The starting design is a 125-residue nanobody, modelled against a helical face of a fungal histidine phosphotransfer protein.

Target sequence: MDDEDDHEFSHSIVLDYFKQAETTFEDMDIALEAKNLRELSRLGHFLKGSSAAIGLRKVKATCEKIQNIGNCKDGENVLTVKDALSRIIPLLPQVKAEYFEAEEYLKTFYEEQEGR

Starting nanobody: QVQLVESGGGSVQAGGSLRLSCVASGDISSVRTLGWFRQAPGKEREGVAALRRRARITYYADSVKGRFTVSLDNAKNTVYLQMNSLKPEDTALYYCAAADDLLTRYDNLKDYDYWGQGTQVTVSA

In silico complex, binder last:
Amino acid sequence: MDDEDDHEFSHSIVLDYFKQAETTFEDMDIALEAKNLRELSRLGHFLKGSSAAIGLRKVKATCEKIQNIGNCKDGENVLTVKDALSRIIPLLPQVKAEYFEAEEYLKTFYEEQEGR
Amino acid sequence: QVQLVESGGGSVQAGGSLRLSCVASGDISSVRTLGWFRQAPGKEREGVAALRRRARITYYADSVKGRFTVSLDNAKNTVYLQMNSLKPEDTALYYCAAADDLLTRYDNLKDYDYWGQGTQVTVSA
Repeated sequence: MDDEDDHEFSHSIVLDYFKQAETTFEDMDIALEAKNLRELSRLGHFLKGSSAAIGLRKVKATCEKIQNIGNCKDGENVLTVKDALSRIIPLLPQVKAEYFEAEEYLKTFYEEQEGR
Repeated sequence: QVQLVESGGGSVQAGGSLRLSCVASGDISSVRTLGWFRQAPGKEREGVAALRRRARITYYADSVKGRFTVSLDNAKNTVYLQMNSLKPEDTALYYCAAADDLLTRYDNLKDYDYWGQGTQVTVSA
């Protein structure tokens, strides 16, 4: 995957992604507090897709884990609800940290464009 | 308009803890980022920690990572800075700041629209 592909996306598409990610993380926090694994899986799947489209490999990979664990699956193993929830708890701050790095990188890129 | 009022500053020995509070009021529905900055005597104001209000994404300066925790109570419109393992170099006037723009750089003073008056933190050796 070539880093230059990330530079070809329009600013408006990336801004829409930032807004979508903000809402998705808020909804993930709500779903985790409510112990709603189904909703966590749906939100993980949703953000995985948009992160893949932007080329954010780390965010995509962690969202995929959230999706699968929220479906109570780890490969071919079936997880209890308790185990699935305990595994998602550390993944939320992880995916948010990965997203932060990507957001800062993309903001820097577009700041240079707008400075002209 | 957004108003920010800090509290919780004081004097503490090295290794001690303090918890700062910042109460936000006014037209706060548009606020996207809440940040903590500090200014030590003779130095420029620097970013310490920040929190994206809705996503709860956090930022920490390298000098405070693992020691400071930023958090938010939406019901009280209050952002907190829990400061543990305090060092004399943490001595500073601590400011709360808020920004409306999603594109705010977390540690960039110029991106923040609203500022509190500051609360003094003094850490003795």

Residues are numbered sequentially along each chain, not by an antibody scheme. The nanobody's CDR2 loop covers the target's F25, Y99 and F100, while CDR3 reaches the target's L15 and F18. Around these hydrophobic patches, arginines from all three CDRs pair with target glutamates.

All structures and binding effects here come from computation, and none from the bench. Each step makes one or two swaps in the reference, meaning the best design so far.

## Step 1: L103V

In CDR3, L103 rests against the target's L15 and F18. With valine there, predicted binding is sharply reduced, and no reliable pose emerges. The shorter, branched side chain may fail to reach the target helix.

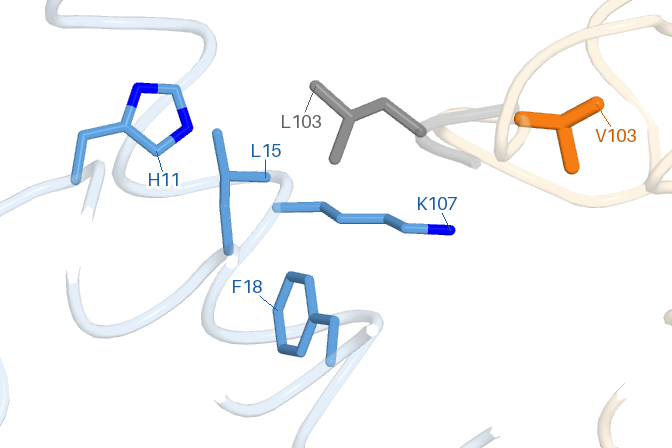
L103V laid onto the earlier pose near target H11, L15, F18 and K107, with the old side chain gray, the new one orange and target residues blue. Throughout, dashed lines are the polar contacts of just the one model drawn; the text counts only contacts that most of the models share.

## Step 2: R54F

R54 in CDR2 lies along target E22 and E26, forming a salt bridge with the latter. The phenylalanine variant ranks far worse. It cannot be placed with confidence, plausibly because an uncharged ring is a poor partner for two carboxylates.

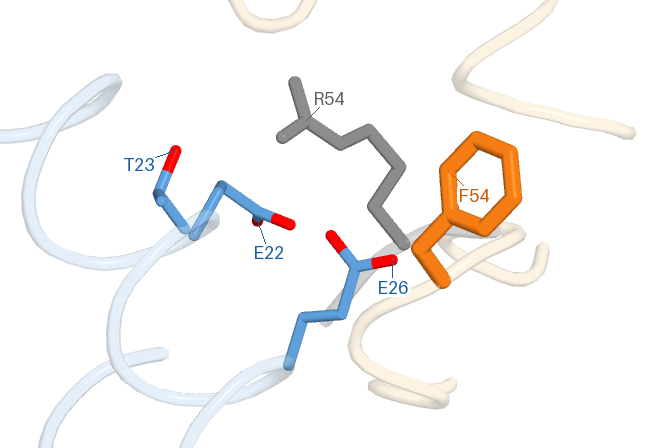
R54F beside target E22, T23 and E26.

## Step 3: R52L

Another CDR2 arginine, R52, pairs with target E103 while sitting near the positive target K107. Swapping in leucine is predicted to diminish binding greatly, and leaves the pose uncertain. The salt bridge probably outweighs any repulsion from the lysine.

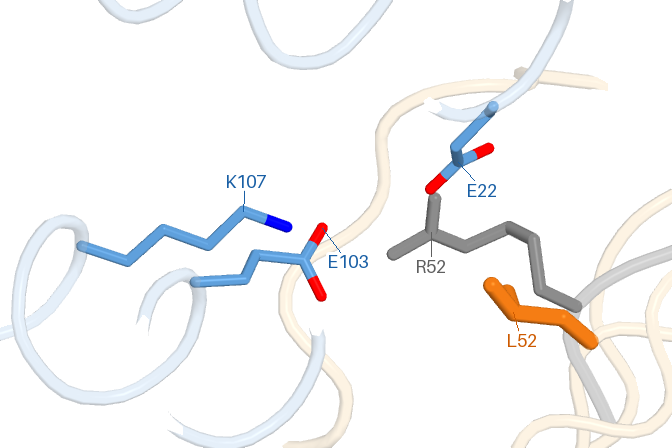
R52L with target E22, E103 and K107.

## Step 4: A55Y/Y106R

A55 in CDR2 touches target E22 and F25 and makes a backbone hydrogen bond to K96. Y106 in CDR3 leans on target F100 and hydrogen-bonds to E103. Predicted affinity is far lower for the pair, with no dependable pose. Crowding at 55 or a charge beside the target's F100 could be responsible.

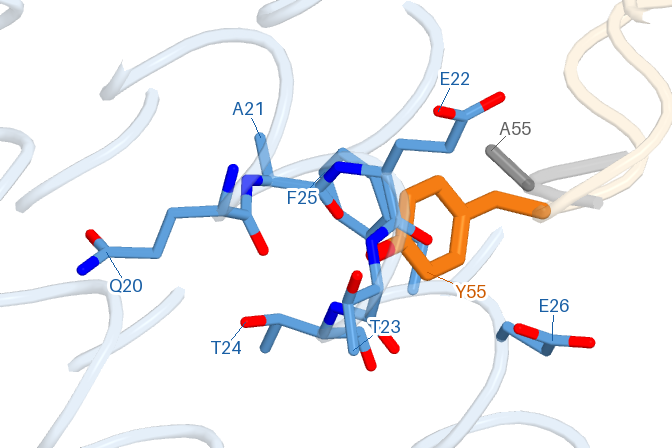
A55Y laid onto the earlier pose, against target residues Q20 through E26.

## Step 5: L102F

L102 in CDR3 contacts target F18 and K19, with a backbone hydrogen bond to K107. Phenylalanine is expected to hurt badly, so the starting design remains the reference. No clear binding mode is found, and the rigid ring may simply not fit where leucine does.

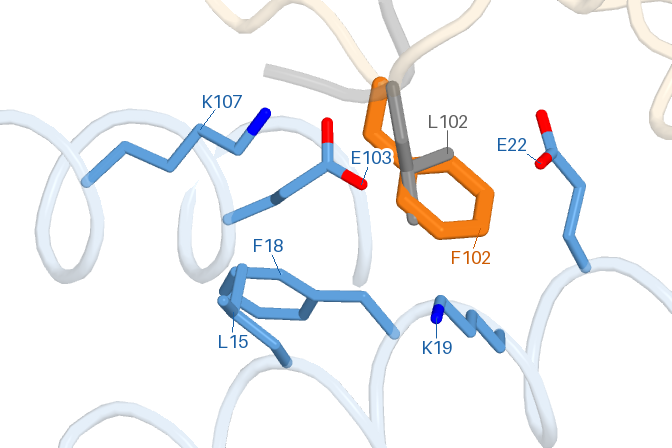
L102F among target L15, F18, K19 and K107.

## Step 6: Y106V

This swap changes only Y106, the tyrosine contacting target F100 and E103. Predicted binding is greatly improved, and the variant becomes the reference.

Valine keeps the F100 contact and gives up the hydrogen bond. The binder's R52 gains a salt bridge to target E104, and R54 gains one to E22. Meanwhile, binder R105 trades its E104 bridge for packing and loses its hydrogen bond to target T108, and A55 leaves E22. A compact side chain may let the loops settle more comfortably while still covering F100.

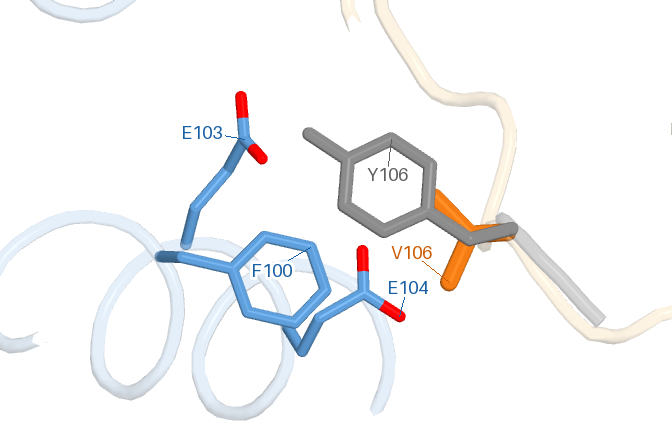
Y106V next to target F100, E103 and E104.

## Step 7: R32P/L103K

R32 in CDR1 forms a salt bridge with target E22, and L103 sits on target L15 and F18. Together, these swaps rank far worse than the reference.

Proline makes no lasting contact, and lysine retains only L15. Target E22 turns from the binder's R54 to its R52 and A55. The lost bridge, a constrained CDR1 backbone or a positive charge near target K107 could each contribute.

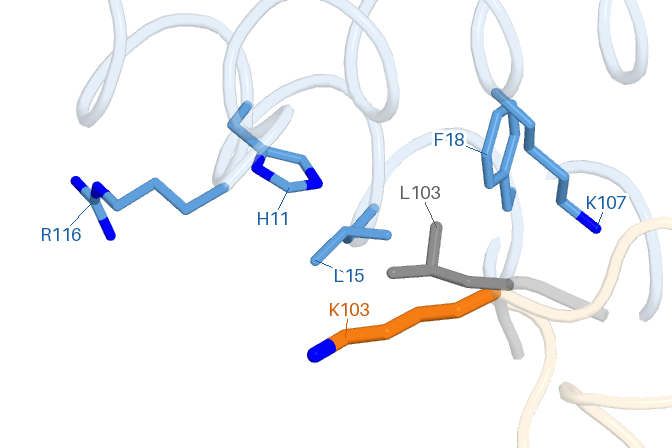
L103K with target H11, L15, F18, K107 and R116.

## Step 8: R52S/Y59F

R52 now bridges target E103 and E104, while Y59, also in CDR2, lies against target F100. Predicted affinity is much lower after the double swap, and the pose is unresolved. Given step 3, losing the arginine is the likelier cause, though the tyrosine's hydroxyl is not tested separately.

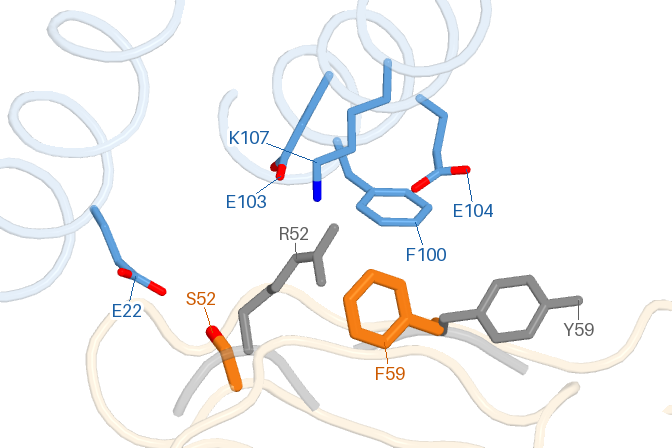
R52S/Y59F near target E22, F100, E103, E104 and K107.

## Step 9: I57V/V106I

I57 in CDR2 nestles among target F25, K96, Y99 and F100, and V106 also touches F100. Trimming one carbon from the first and adding one to the second is predicted to diminish binding severely. There is no trustworthy pose to inspect, but the fit around F100 may be sensitive to size at either position.

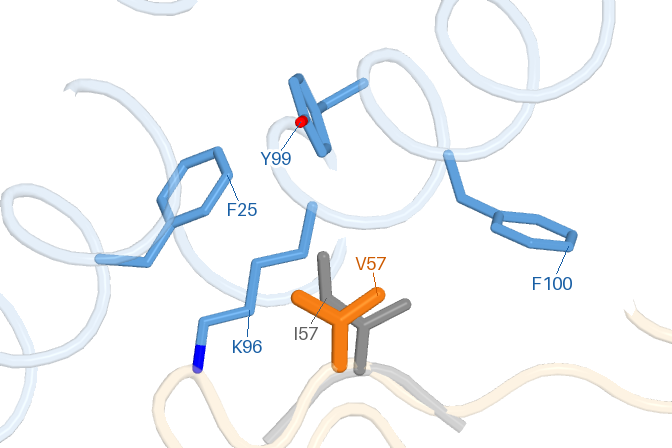
I57V amid target F25, K96, Y99 and F100.

## Step 10: R52N

Here a neutral amide replaces the arginine that pairs with target E103 and E104. The design ranks far worse.

Asparagine instead touches and hydrogen-bonds to target E22. Binder R54 loses its E22 bridge, and L102 its backbone bond to target K107. Alongside the leucine and serine variants, this suggests that position 52 needs reach and positive charge, beyond mere polarity.

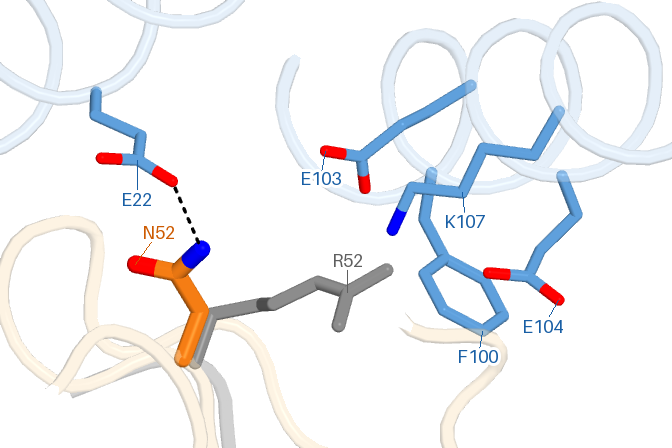
R52N with target E22, F100, E103, E104 and K107.

## Step 11: R32Y

Tyrosine takes the place of R32, CDR1's salt-bridge partner for target E22. Predicted binding is reduced, so Y106V is still the only swap carried forward.

The ring lies against E22 and hydrogen-bonds to target E103, while binder R54 also loses hold of E22. The new contacts apparently do not make up for two lost bridges to that glutamate.

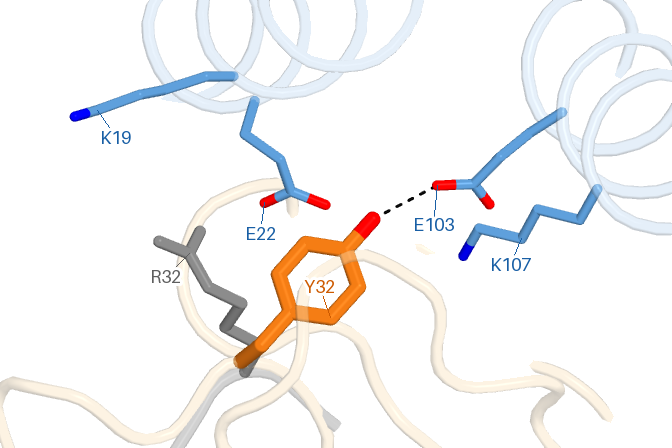
R32Y beside target K19, E22, E103 and K107.

## Step 12: N108R/L109P

Neither N108 nor L109, both in CDR3, touches the target consistently. Changing them together is predicted to boost binding, and both swaps join the reference.

R108 forms a salt bridge with target E111, while P109 stays off the interface. Binder R105 recovers its bonds to target E104 and T108 as R52 lets go of E104. The added charge pair is an appealing explanation, but proline may also steady the loop, and the two effects cannot be separated.

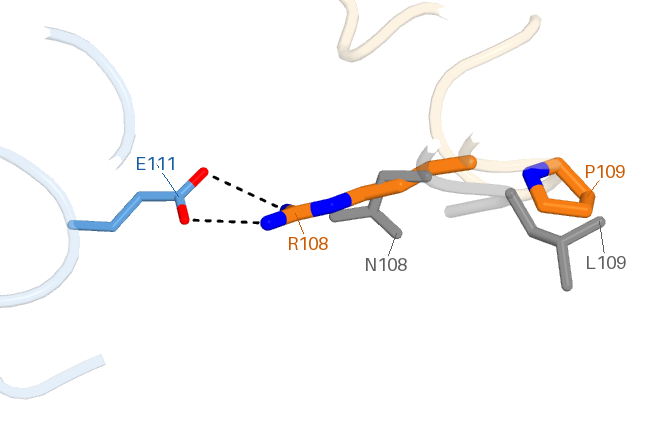
N108R/L109P with target E111.

## Step 13: L103E

In the current reference, the binder's L103 contacts target L15 and K107. Predicted affinity is higher with glutamate, and the swap is kept.

The new side chain still touches L15 and adds a hydrogen bond to target H11. This site may be a partly polar rim of the hydrophobic patch. Glutamate offers more reach than valine and, unlike lysine, a tip that can accept a hydrogen bond.

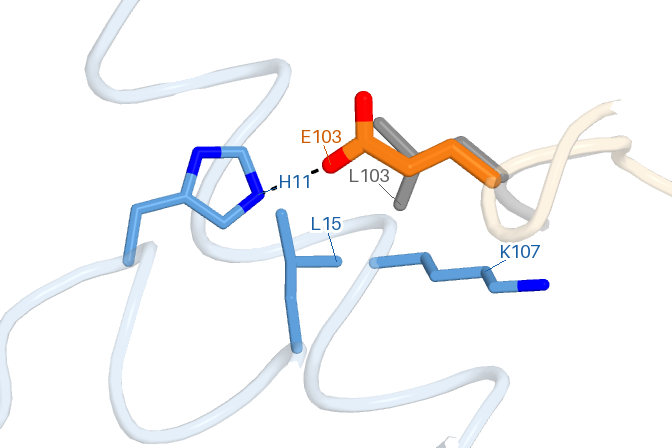
L103E near target H11, L15 and K107.

## Step 14: I57Y

This swap puts an aromatic ring where I57 meets target F25, K96, Y99 and F100. Predicted binding is essentially unchanged, and the reference keeps its isoleucine.

Tyrosine holds K96 and F100 but exchanges F25 and Y99 for target A97. Binder R52 and A55 pick up F100, and R52 bridges to E22, while binder V106 loses F100 and L102 loses F18. The gains and losses seem to cancel.

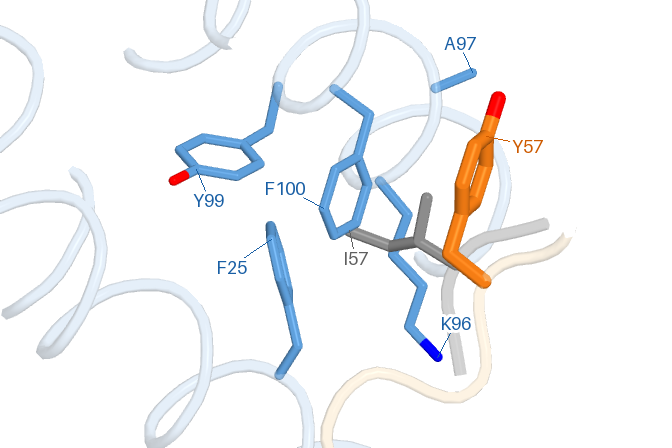
I57Y among target F25, K96, A97, Y99 and F100.

## Step 15: A55W/V106W

Tryptophans replace two small residues: A55, which contacts target F25 and K96, and V106, which contacts target F100. The combination is expected to hurt a great deal and is not kept.

W55 spreads over target F25, E26, K96 and F100 and hydrogen-bonds to D29. However, binder I57 loses F25 and K96, and W106 only grazes target E104. The added bulk probably displaces well-fitted packing, though neither swap can be blamed alone.

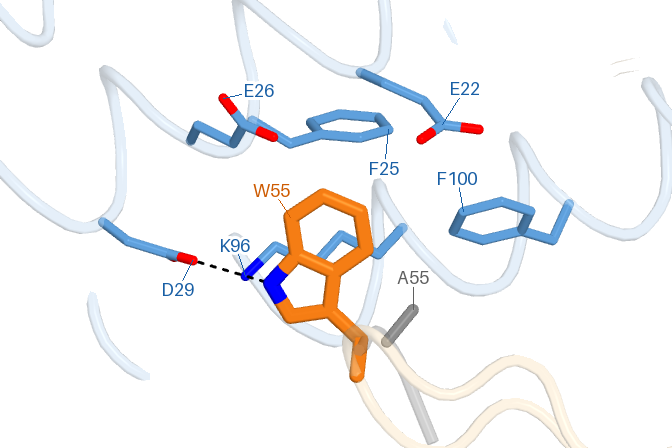
A55W, with the old binder laid onto the new pose, near target F25, E26, D29, K96 and F100.

## The final design

The best design carries L103E/Y106V/N108R/L109P. It ranks far better than the start, and its interface is modelled with confidence.

Final sequence: QVQLVESGGGSVQAGGSLRLSCVASGDISSVRTLGWFRQAPGKEREGVAALRRRARITYYADSVKGRFTVSLDNAKNTVYLQMNSLKPEDTALYYCAAADDLETRVDRPKDYDYWGQGTQVTVSA

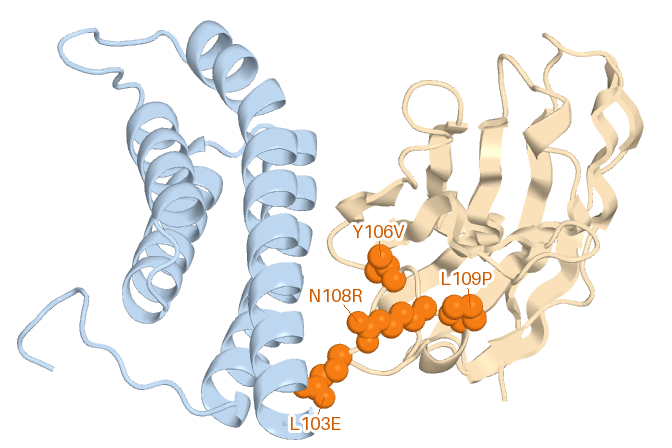
The final complex, with the target pale blue, the binder pale orange and side chains that differ from the start as orange spheres.

## What this target wants

The predictions favor a close-fitting hydrophobic center bordered by positive charge. Binder A55, I57, Y59 and V106 cover the patch around target F25 and F100, while L102 covers target L15 and F18. Arginines at binder positions 32, 52, 54, 105 and 108 meet target E22, E26, E103, E104 and E111. At binder position 103, glutamate fares best of the residues tried, reaching target H11.

The same predictions argue against neutral replacements for the binder's R32, R52 or R54, valine at 103, and phenylalanine at 102. Tyrosine is tolerated at 57, but small side chains look safest at 55 and 106, although the evidence at 55 comes only from paired swaps.